Notes on designing a nanobody against an excisionase family DNA-binding protein

The target is an excisionase family DNA-binding protein from Actinomycetes, and the binder is a nanobody; each chain is numbered sequentially from its first residue.

Target sequence: MSDDIERLLTISDLSTMLGVPVDTLYGWRHRGEGPQGYRIGRHVRYRRAAVETWLAGRLDVRGG

Starting nanobody: EVQLVESGGGLVQPGGSLRLSCAASDYLSRFNVVGWYRQAPGKGREFVAAIASSGLTVYADSVKGRFTISRDNSKNTVYLQMNSLRAEDTAVYYCAAGDLETFEMTYWGQGTQVTVSS

Predicted starting complex, target first:
Amino acid sequence: MSDDIERLLTISDLSTMLGVPVDTLYGWRHRGEGPQGYRIGRHVRYRRAAVETWLAGRLDVRGG
Amino acid sequence: EVQLVESGGGLVQPGGSLRLSCAASDYLSRFNVVGWYRQAPGKGREFVAAIASSGLTVYADSVKGRFTISRDNSKNTVYLQMNSLRAEDTAVYYCAAGDLETFEMTYWGQGTQVTVSS
Repeated sequence: MSDDIERLLTISDLSTMLGVPVDTLYGWRHRGEGPQGYRIGRHVRYRRAAVETWLAGRLDVRGG
Repeated sequence: EVQLVESGGGLVQPGGSLRLSCAASDYLSRFNVVGWYRQAPGKGREFVAAIASSGLTVYADSVKGRFTISRDNSKNTVYLQMNSLRAEDTAVYYCAAGDLETFEMTYWGQGTQVTVSS
């Protein structure tokens, strides 16, 4: 049985996925950097596709 | 010190497939990201795909659905499977390894030529 519903990602999920500390991610958010998130109540959540799109863009700028 | 060696390039017809390999001389786990970039003649280098040490993969929009990056830790190698190749994919493909915390790609290979010609 496959799970077709993708769970929204937390900042802790991003830390694991990117291999960077949570403090780095908070720093990015403070500077207006990092992937776009959605506020749901008091929490910020991320779609995997938005994280992927943002990361690809950052790698393009720094690599080229 | 660290060397990255690309292989698998060549001449292919449009619609064809190639698999590129990037073999590292040192443990790929030292880097939290390994990726592929390409440079066509007279153009700047552009991002193609990357894989994080966690297994997260990302792609440039121009290659999504056609290219797949993967990692084989037992062989210390990263692969780029390229399907449905088009003339605009013609370029020298470079493997790079780096750090997502700073987004610095520190080590680069010498490149492998991919030519898509009808």

Nothing described here was made or tested in a laboratory: the structures and the binding outcomes alike are computed predictions.

1. Trial 1 put phenylalanine in place of Leu56, in CDR2 of the starting design, which served as the first incumbent. The variant is predicted to bind more tightly, so Phe56 was carried forward. Leu56 had packed only against the target's Met17. Phe56 kept that contact and added Leu18, Arg48, Val51, Glu52 and Leu55 of the target. The larger aromatic side chain probably covered more of this mostly nonpolar patch.

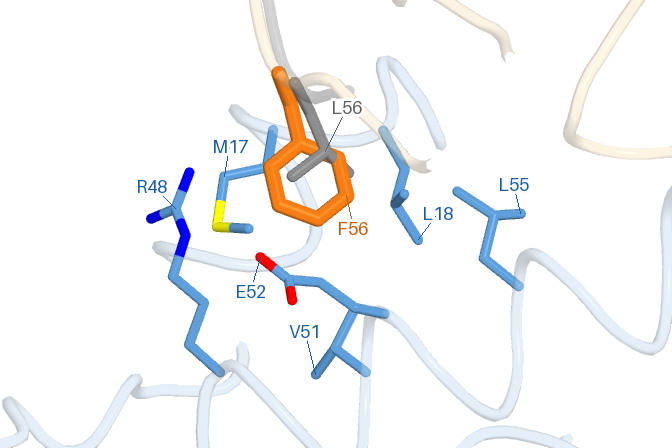
Close-up of phenylalanine in place of Leu56, with the old side chain in gray, the new one in orange and target residues Met17, Leu18, Arg48, Val51, Glu52 and Leu55 in blue. The close-ups each come from a single predicted structure, whose polar contacts are dashed; the text follows the consensus of the predictions, so the two can differ.

2. Trial 2 put proline in place of Ala52, also in CDR2. The predicted effect is strongly negative, and the incumbent stayed. Ala52 had only brushed the target's Met17, so little direct contact was at stake, yet the variant could not be placed on the target with any confidence. Proline's rigid ring restricts the backbone, which may have disturbed the loop.

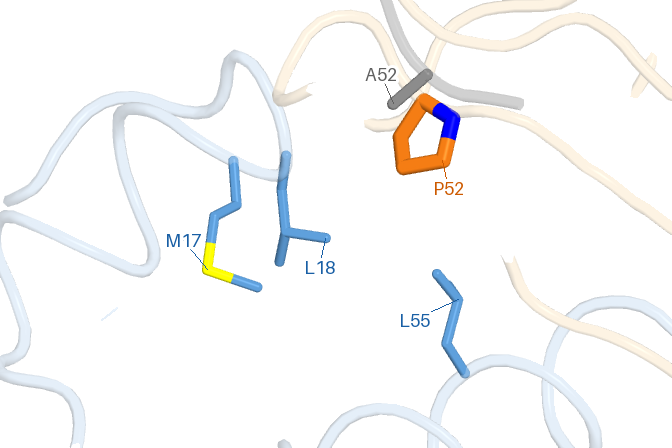
Close-up of proline in place of Ala52, laid onto the earlier design's pose, with target residues Met17, Leu18 and Leu55.

3. Trial 3 combined four substitutions: methionine in place of Ala50 and lysine in place of Ala52, both in CDR2, with valine in place of Glu101 and glutamine in place of Met105, both in CDR3. Predicted affinity falls by a large margin, and none was kept. In the incumbent, Glu101 packed against the target's Val20 and Pro21, Ala50 and Met105 grazed its Leu59, and Ala52 grazed its Met17. No reliable arrangement emerged for the variant. A charged lysine beside nonpolar Met17 may have been a poor match, but the four effects cannot be separated.

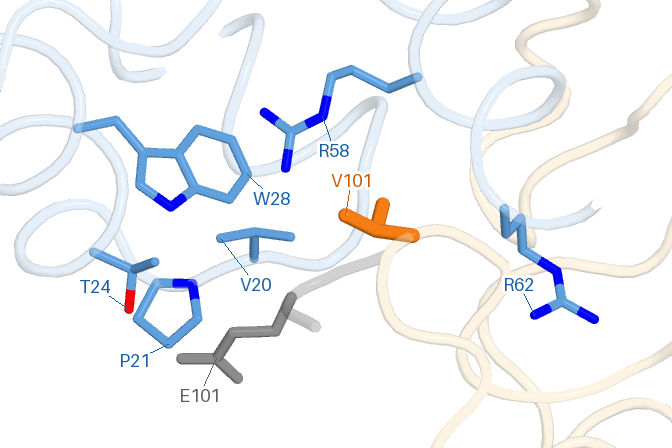
Close-up of valine in place of Glu101, laid onto the earlier design's pose, with target residues Val20, Pro21, Thr24, Trp28, Arg58 and Arg62.

4. Trial 4 put phenylalanine in place of Leu100, in CDR3. The modelled interaction is essentially unchanged in strength, and the incumbent was retained. Leu100 had packed against the target's Leu18; Phe100 also reached its Leu55 and Leu59, and the binder's Phe103 gained contact with Leu59. Meanwhile, the binder's Phe56 lost Val51 of the target and its Val58 lost Glu52. The gains and losses plausibly offset each other.

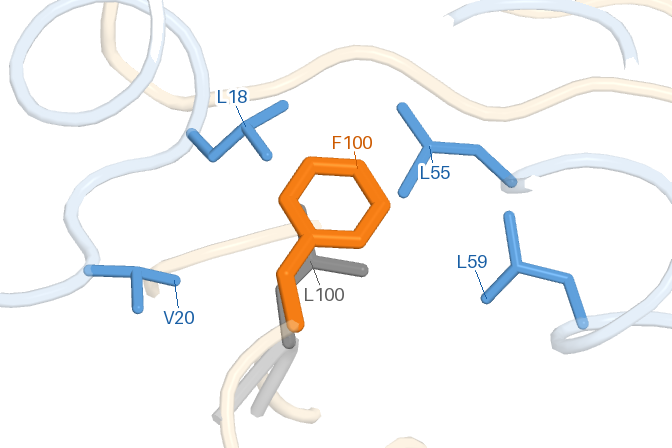
Close-up of phenylalanine in place of Leu100, with target residues Leu18, Val20, Leu55 and Leu59.

5. Trial 5 paired leucine in place of Asn32, in CDR1, with glutamine in place of Phe56. The pair is predicted to bind much worse, and both were dropped. The side chain of Asn32 had hydrogen-bonded to the backbone of the target's Leu18 and Gly19, while Phe56 covered the patch described in trial 1. The model gave no dependable placement for the variant. Leucine cannot make a side-chain hydrogen bond and glutamine lacks an aromatic ring, so either change could have contributed.

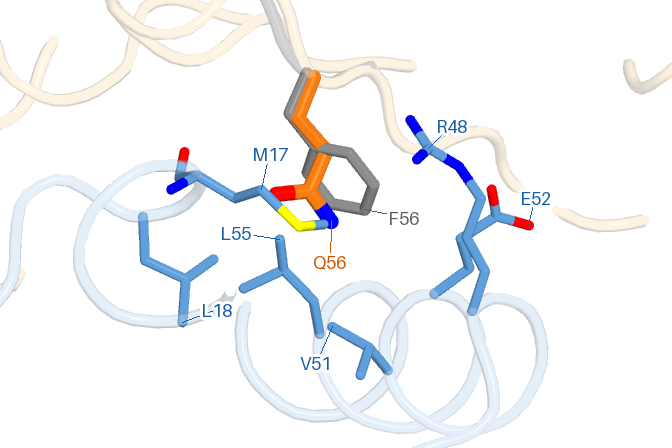
Close-up of glutamine in place of Phe56, laid onto the earlier design's pose, with target residues Met17, Leu18, Arg48, Val51, Glu52 and Leu55.

6. Trial 6 made four substitutions: serine in place of Ala50, asparagine in place of Phe56 and threonine in place of Val58, all in CDR2, plus valine in place of Phe103 in CDR3. The predicted effect is negative and large; the incumbent was unchanged. Val58 had packed against the target's Glu52, Leu55 and Ala56, and Phe103 against its Trp28, Trp54, Leu55 and Arg58. The variant's position on the target was left unresolved. Small, polar asparagine probably suited the Phe56 patch poorly, though the set does not isolate it.

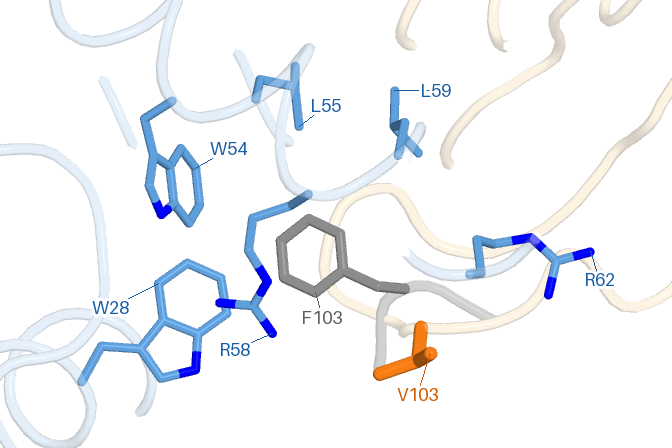
Close-up of valine in place of Phe103, laid onto the earlier design's pose, with target residues Trp28, Trp54, Leu55, Arg58, Leu59 and Arg62.

7. Trial 7 changed position 56 alone, with proline in place of Phe56. The variant is predicted to bind far more weakly, and Phe56 remained. Its contacts with the target's Met17, Leu18, Arg48, Val51, Glu52 and Leu55 had no trustworthy replacement in the model. Proline is smaller, nonaromatic and rigid, so it probably could not do the same job. Here the loss belongs to this one substitution.

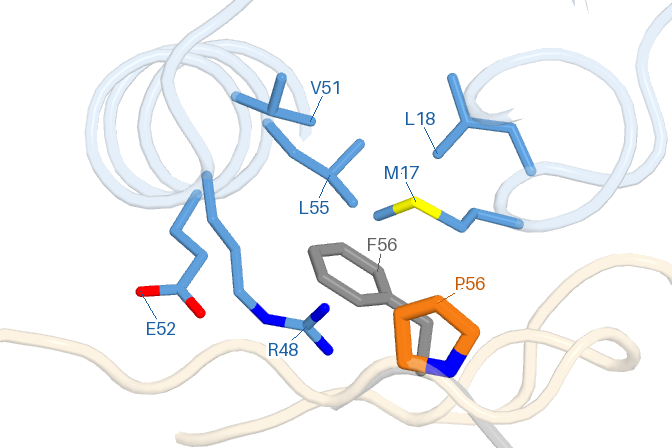
Close-up of proline in place of Phe56, laid onto the earlier design's pose, with target residues Met17, Leu18, Arg48, Val51, Glu52 and Leu55.

8. Trial 8 brought together phenylalanine in place of Ser54 and serine in place of Tyr59, in CDR2, with isoleucine in place of Leu100 and glutamine in place of Glu101, in CDR3. Predicted affinity drops sharply, and all four were set aside. Ser54 had packed against the target's Met17 and hydrogen-bonded to its backbone; Phe54 packed against Thr16 instead. Ile100 added Val20 and Leu55 to the Leu18 contact, Gln101 kept Val20 but lost Pro21, and position 59 still only skimmed Ala56. Losing the serine's polar contact may have hurt, but the blame is shared.

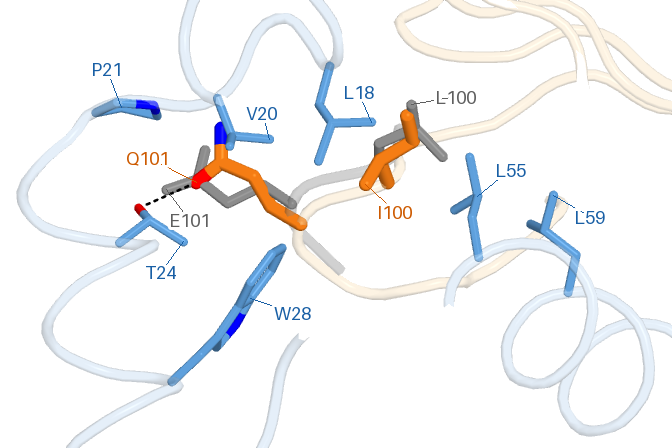
Close-up of isoleucine in place of Leu100 and glutamine in place of Glu101, with target residues Leu18, Val20, Pro21, Thr24, Trp28, Leu55 and Leu59.

9. Trial 9 put tyrosine in place of Met105, in CDR3. The variant is predicted to bind worse, and Met105 stayed. The methionine had made slight contact with the target's Leu59; the tyrosine made equally slight contact with its Arg62. So small an exchange does not explain the result.

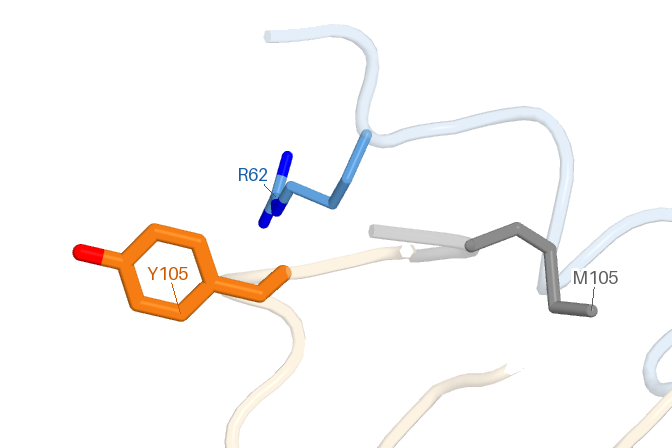
Close-up of tyrosine in place of Met105, with the old binder laid onto the new pose and target residue Arg62.

10. Trial 10 paired tryptophan in place of Asn32 with glutamate in place of Met105. The modelled interaction gets weaker, and neither substitution was retained. Trp32 gave up the side-chain hydrogen bonds to the backbone of the target's Leu18 and Gly19, packing instead against Val20, Trp28, Trp54, Leu55 and Arg58. Glu105 had no lasting contact. The whole binder shifted: Val33 and Tyr37 gained contacts, but Phe47 lost its packing on the target's Leu59 and Asp60 and its backbone hydrogen bond to Asp60. The bulky tryptophan may have forced this costly move.

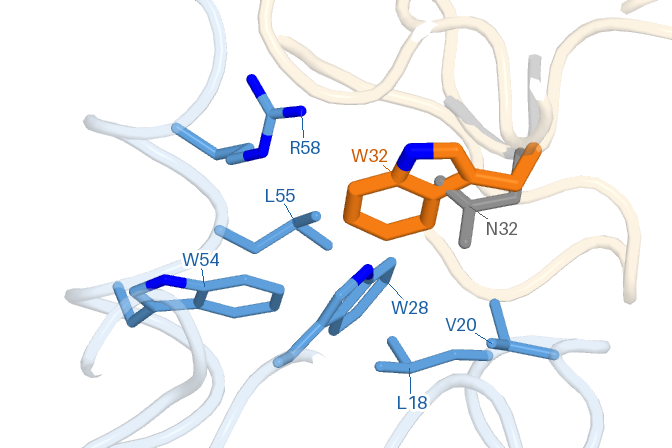
Close-up of tryptophan in place of Asn32, with the old binder laid onto the new pose and target residues Leu18, Val20, Trp28, Trp54, Leu55 and Arg58.

11. Trial 11 combined aspartate in place of Asn32, serine in place of Thr57, tryptophan in place of Leu100 and leucine in place of Phe103. Together they are predicted to bind far worse, so the incumbent stood. Trp100 packed against the target's Leu18, Val20 and Leu55, and its side chain hydrogen-bonded to the backbone of Leu18. Asp32 and Ser57 held no steady contact, Leu103 lost Leu55, the binder's Phe56 lost Val51, and its Glu101 lost Val20 and Pro21. The new tryptophan contacts probably did not make up for these losses.

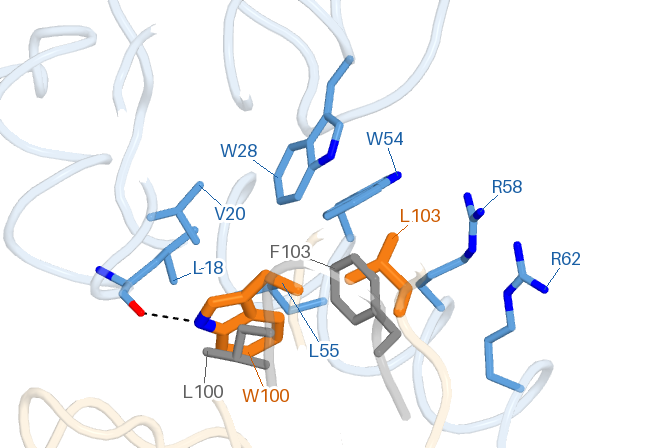
Close-up of leucine in place of Phe103 and tryptophan in place of Leu100, with target residues Leu18, Val20, Trp28, Trp54, Leu55, Arg58 and Arg62.

12. Trial 12 tried asparagine in place of Ser54, phenylalanine in place of Val58 and valine in place of Tyr59, all in CDR2, with valine in place of Phe103. The predicted effect is severely negative, and nothing was carried forward. The incumbent's contacts at positions 54, 58 and 103 were at stake, whereas Tyr59 barely met the target's Ala56. The variant had no credible docked arrangement. Phenylalanine may have been too bulky where Val58 sat, but this combination cannot show it.

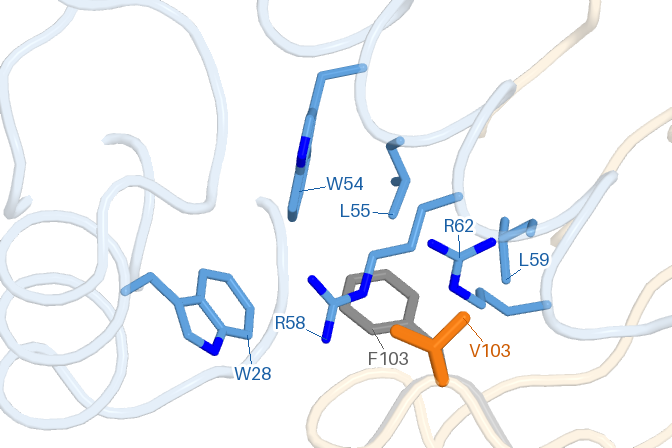
Close-up of valine in place of Phe103, with target residues Trp28, Trp54, Leu55, Arg58, Leu59 and Arg62.

13. Trial 13 put leucine in place of Ala52, alanine in place of Val58, arginine in place of Glu101 and isoleucine in place of Phe103. The set is predicted to bind better, and all four joined Phe56 in the new incumbent. Leu52 packed against the target's Leu18 and Leu55, where Ala52 had only touched Met17. Ala58 kept Leu55 and Ala56 but lost Glu52; Arg101 kept Val20 but lost Pro21. Ile103 exchanged the packing of Phe103 for a backbone hydrogen bond to Arg62. Added nonpolar contact from Leu52 probably helped, but the gain belongs to the set.

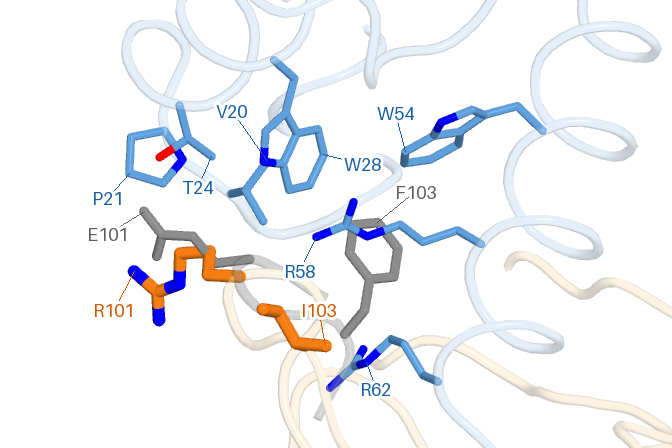
Close-up of arginine in place of Glu101 and isoleucine in place of Phe103, with target residues Val20, Pro21, Thr24, Trp28, Trp54, Arg58 and Arg62.

14. Trial 14 put threonine in place of Leu28, in CDR1. Predicted affinity hardly moves, and Leu28 was kept. Neither side chain had a steady contact with the target, which fits the small effect. Hydrogen bonds from the binder's Asp99 backbone and from Thr102 to the target's Arg62 disappeared, without a clear predicted penalty.

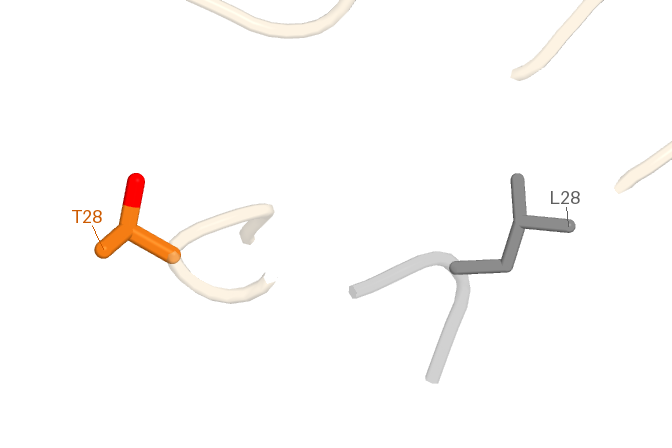
Close-up of threonine in place of Leu28, with the old binder laid onto the new pose and no target residue near enough to be drawn.

15. Trial 15 paired histidine in place of Leu100 with arginine in place of Thr106, both in CDR3. The pair is predicted to bind more tightly, and both were added to the incumbent. Leu100 had packed against the target's Leu18 and Leu55 and made a backbone hydrogen bond to Arg58, yet neither new side chain touched the target steadily. Elsewhere, Asn32 gained packing on Gly19, Tyr37 on Leu59, and Arg101 a backbone-to-backbone hydrogen bond with Gly19. Some other contacts were lost, and the direct contacts of the new residues do not explain the gain.

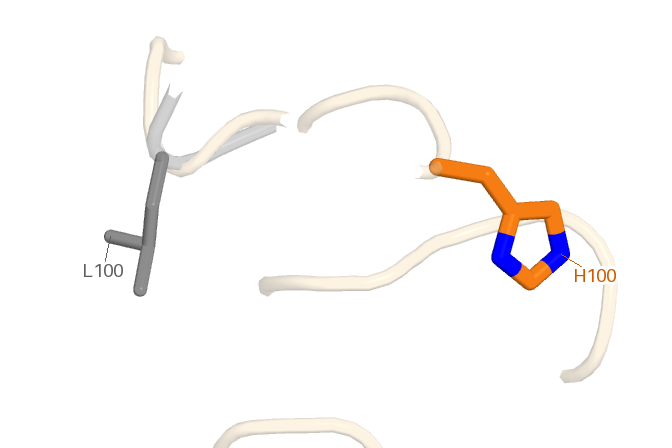
Close-up of histidine in place of Leu100, with the old binder laid onto the new pose and no target residue near enough to be drawn.

16. Trial 16 put leucine in place of Phe56, valine in place of Ala58, methionine in place of Ile103 and arginine in place of Glu104. The modelled interaction becomes much weaker, and the incumbent held. Leu56 kept only the target's Met17, while Val58 regained Glu52. Ile103 had packed against Trp28, Trp54 and Arg58; Met103 merely brushed Arg58 and Leu59. Glu104 had formed a salt bridge with the target's Arg62, and Arg104 lost it. Like charges there probably contributed, alongside the other changes.

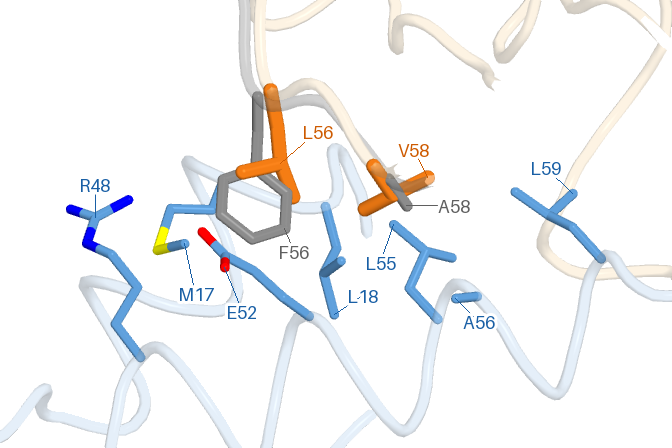
Close-up of leucine in place of Phe56 and valine in place of Ala58, with target residues Met17, Leu18, Arg48, Glu52, Leu55, Ala56 and Leu59.

17. Trial 17 paired methionine in place of Leu52 with isoleucine in place of Thr57, in CDR2. The pair is predicted to bind about as well as the incumbent, which was left as it was. Met52 packed against the same target residues, Leu18 and Leu55, and position 57 still only grazed Glu52. The binder's Lys64 gained a salt bridge with Glu52. Leucine and methionine are both sizeable and nonpolar, which probably explains their similar fit.

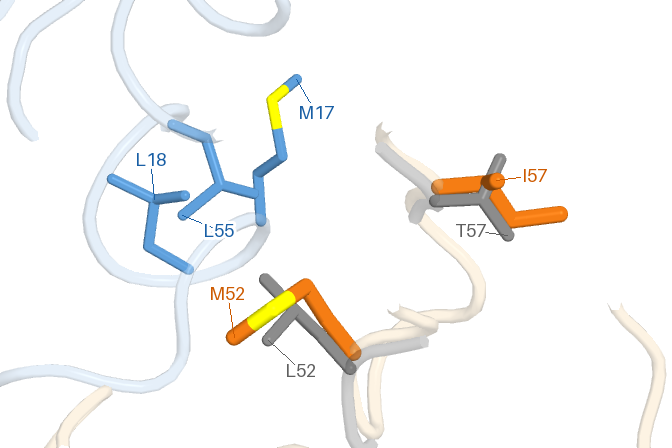
Close-up of methionine in place of Leu52 and isoleucine in place of Thr57, with target residues Met17, Leu18 and Leu55.

18. Trial 18 put arginine in place of Phe56 and threonine in place of Ile103. Predicted affinity falls steeply, and both were rejected. The incumbent's packing at these two positions had no dependable counterpart in the variant. Arginine brings charge to a largely nonpolar patch, and threonine is more polar than isoleucine; either could have contributed.

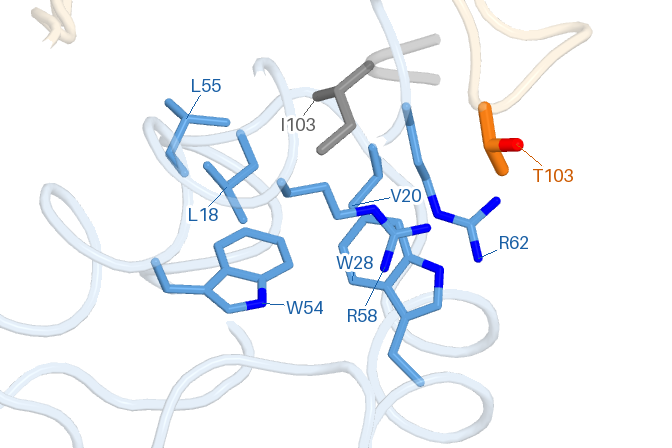
Close-up of threonine in place of Ile103, laid onto the earlier design's pose, with target residues Leu18, Val20, Trp28, Trp54, Leu55, Arg58 and Arg62.

19. Trial 19 put aspartate in place of Phe56 and methionine in place of Tyr59. The variant is predicted to bind much more weakly, so the incumbent was unchanged. Phe56 had packed against the target's Met17, Arg48, Val51, Glu52 and Leu55, while Tyr59 had little contact to lose. No convincing pose was found. Small, charged aspartate probably could not replace the aromatic ring, though Met59 may also have played a part.

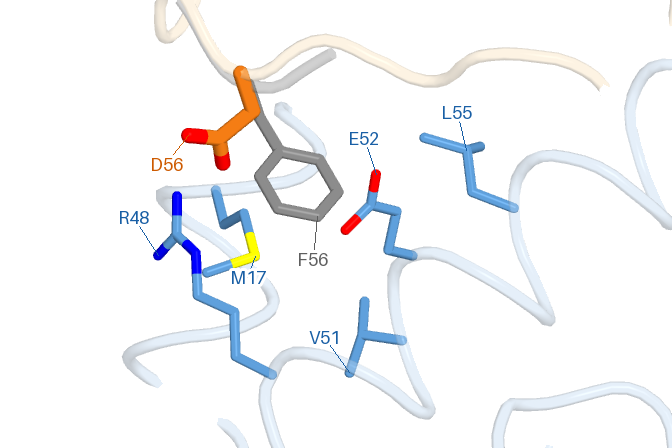
Close-up of aspartate in place of Phe56, laid onto the earlier design's pose, with target residues Met17, Arg48, Val51, Glu52 and Leu55.

The overall best was the design from trial 15, predicted to bind far more tightly than the start. It carries Leu52, Phe56, Ala58, His100, Arg101, Ile103 and Arg106.

Final design: EVQLVESGGGLVQPGGSLRLSCAASDYLSRFNVVGWYRQAPGKGREFVAAILSSGFTAYADSVKGRFTISRDNSKNTVYLQMNSLRAEDTAVYYCAAGDHRTIEMRYWGQGTQVTVSS

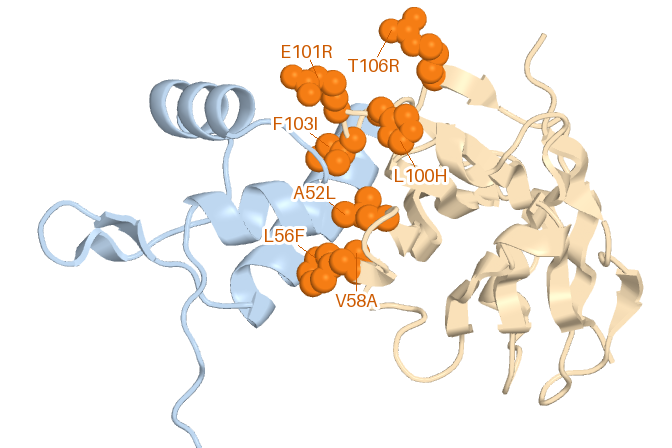
The whole final complex, with the target in pale blue, the binder in pale orange and the side chains that differ from the start as orange spheres.

What this target wants from a binder, as the predictions have it, is first a large aromatic side chain at position 56, over the target's Met17, Arg48, Val51, Glu52 and Leu55. Phenylalanine beat leucine directly, and proline alone was far worse. Polar and charged replacements also failed, though always in company. Position 52 favors a sizeable nonpolar side chain facing the target's Leu18 and Leu55: leucine and methionine both served within sets, while proline is to be avoided.

Several original residues look worth keeping. Asn32 and Ser54 hydrogen-bond to the backbone of the target's Leu18 and Gly19, and of Met17, respectively; every set that replaced either did worse. Glu104 pairs with the target's Arg62, and the set that reversed its charge lost heavily. Tyr37 and Phe47, never substituted, support the edge around Leu59, Asp60 and Gly63. Met105 is also best left alone, although its contacts do not show why.

Other positions call for caution. Ile103 worked within a successful set, packing in the final model against the target's Trp28, Trp54 and Arg58, whereas sets with valine, leucine, methionine or threonine there failed. Ala58 and Arg101 also arrived in that set, so their separate value is unknown. Position 100 tolerated phenylalanine, and histidine came with a gain shared with Arg106. Overall, the predictions favor filling the nonpolar patch from CDR2 while preserving the polar contacts around it.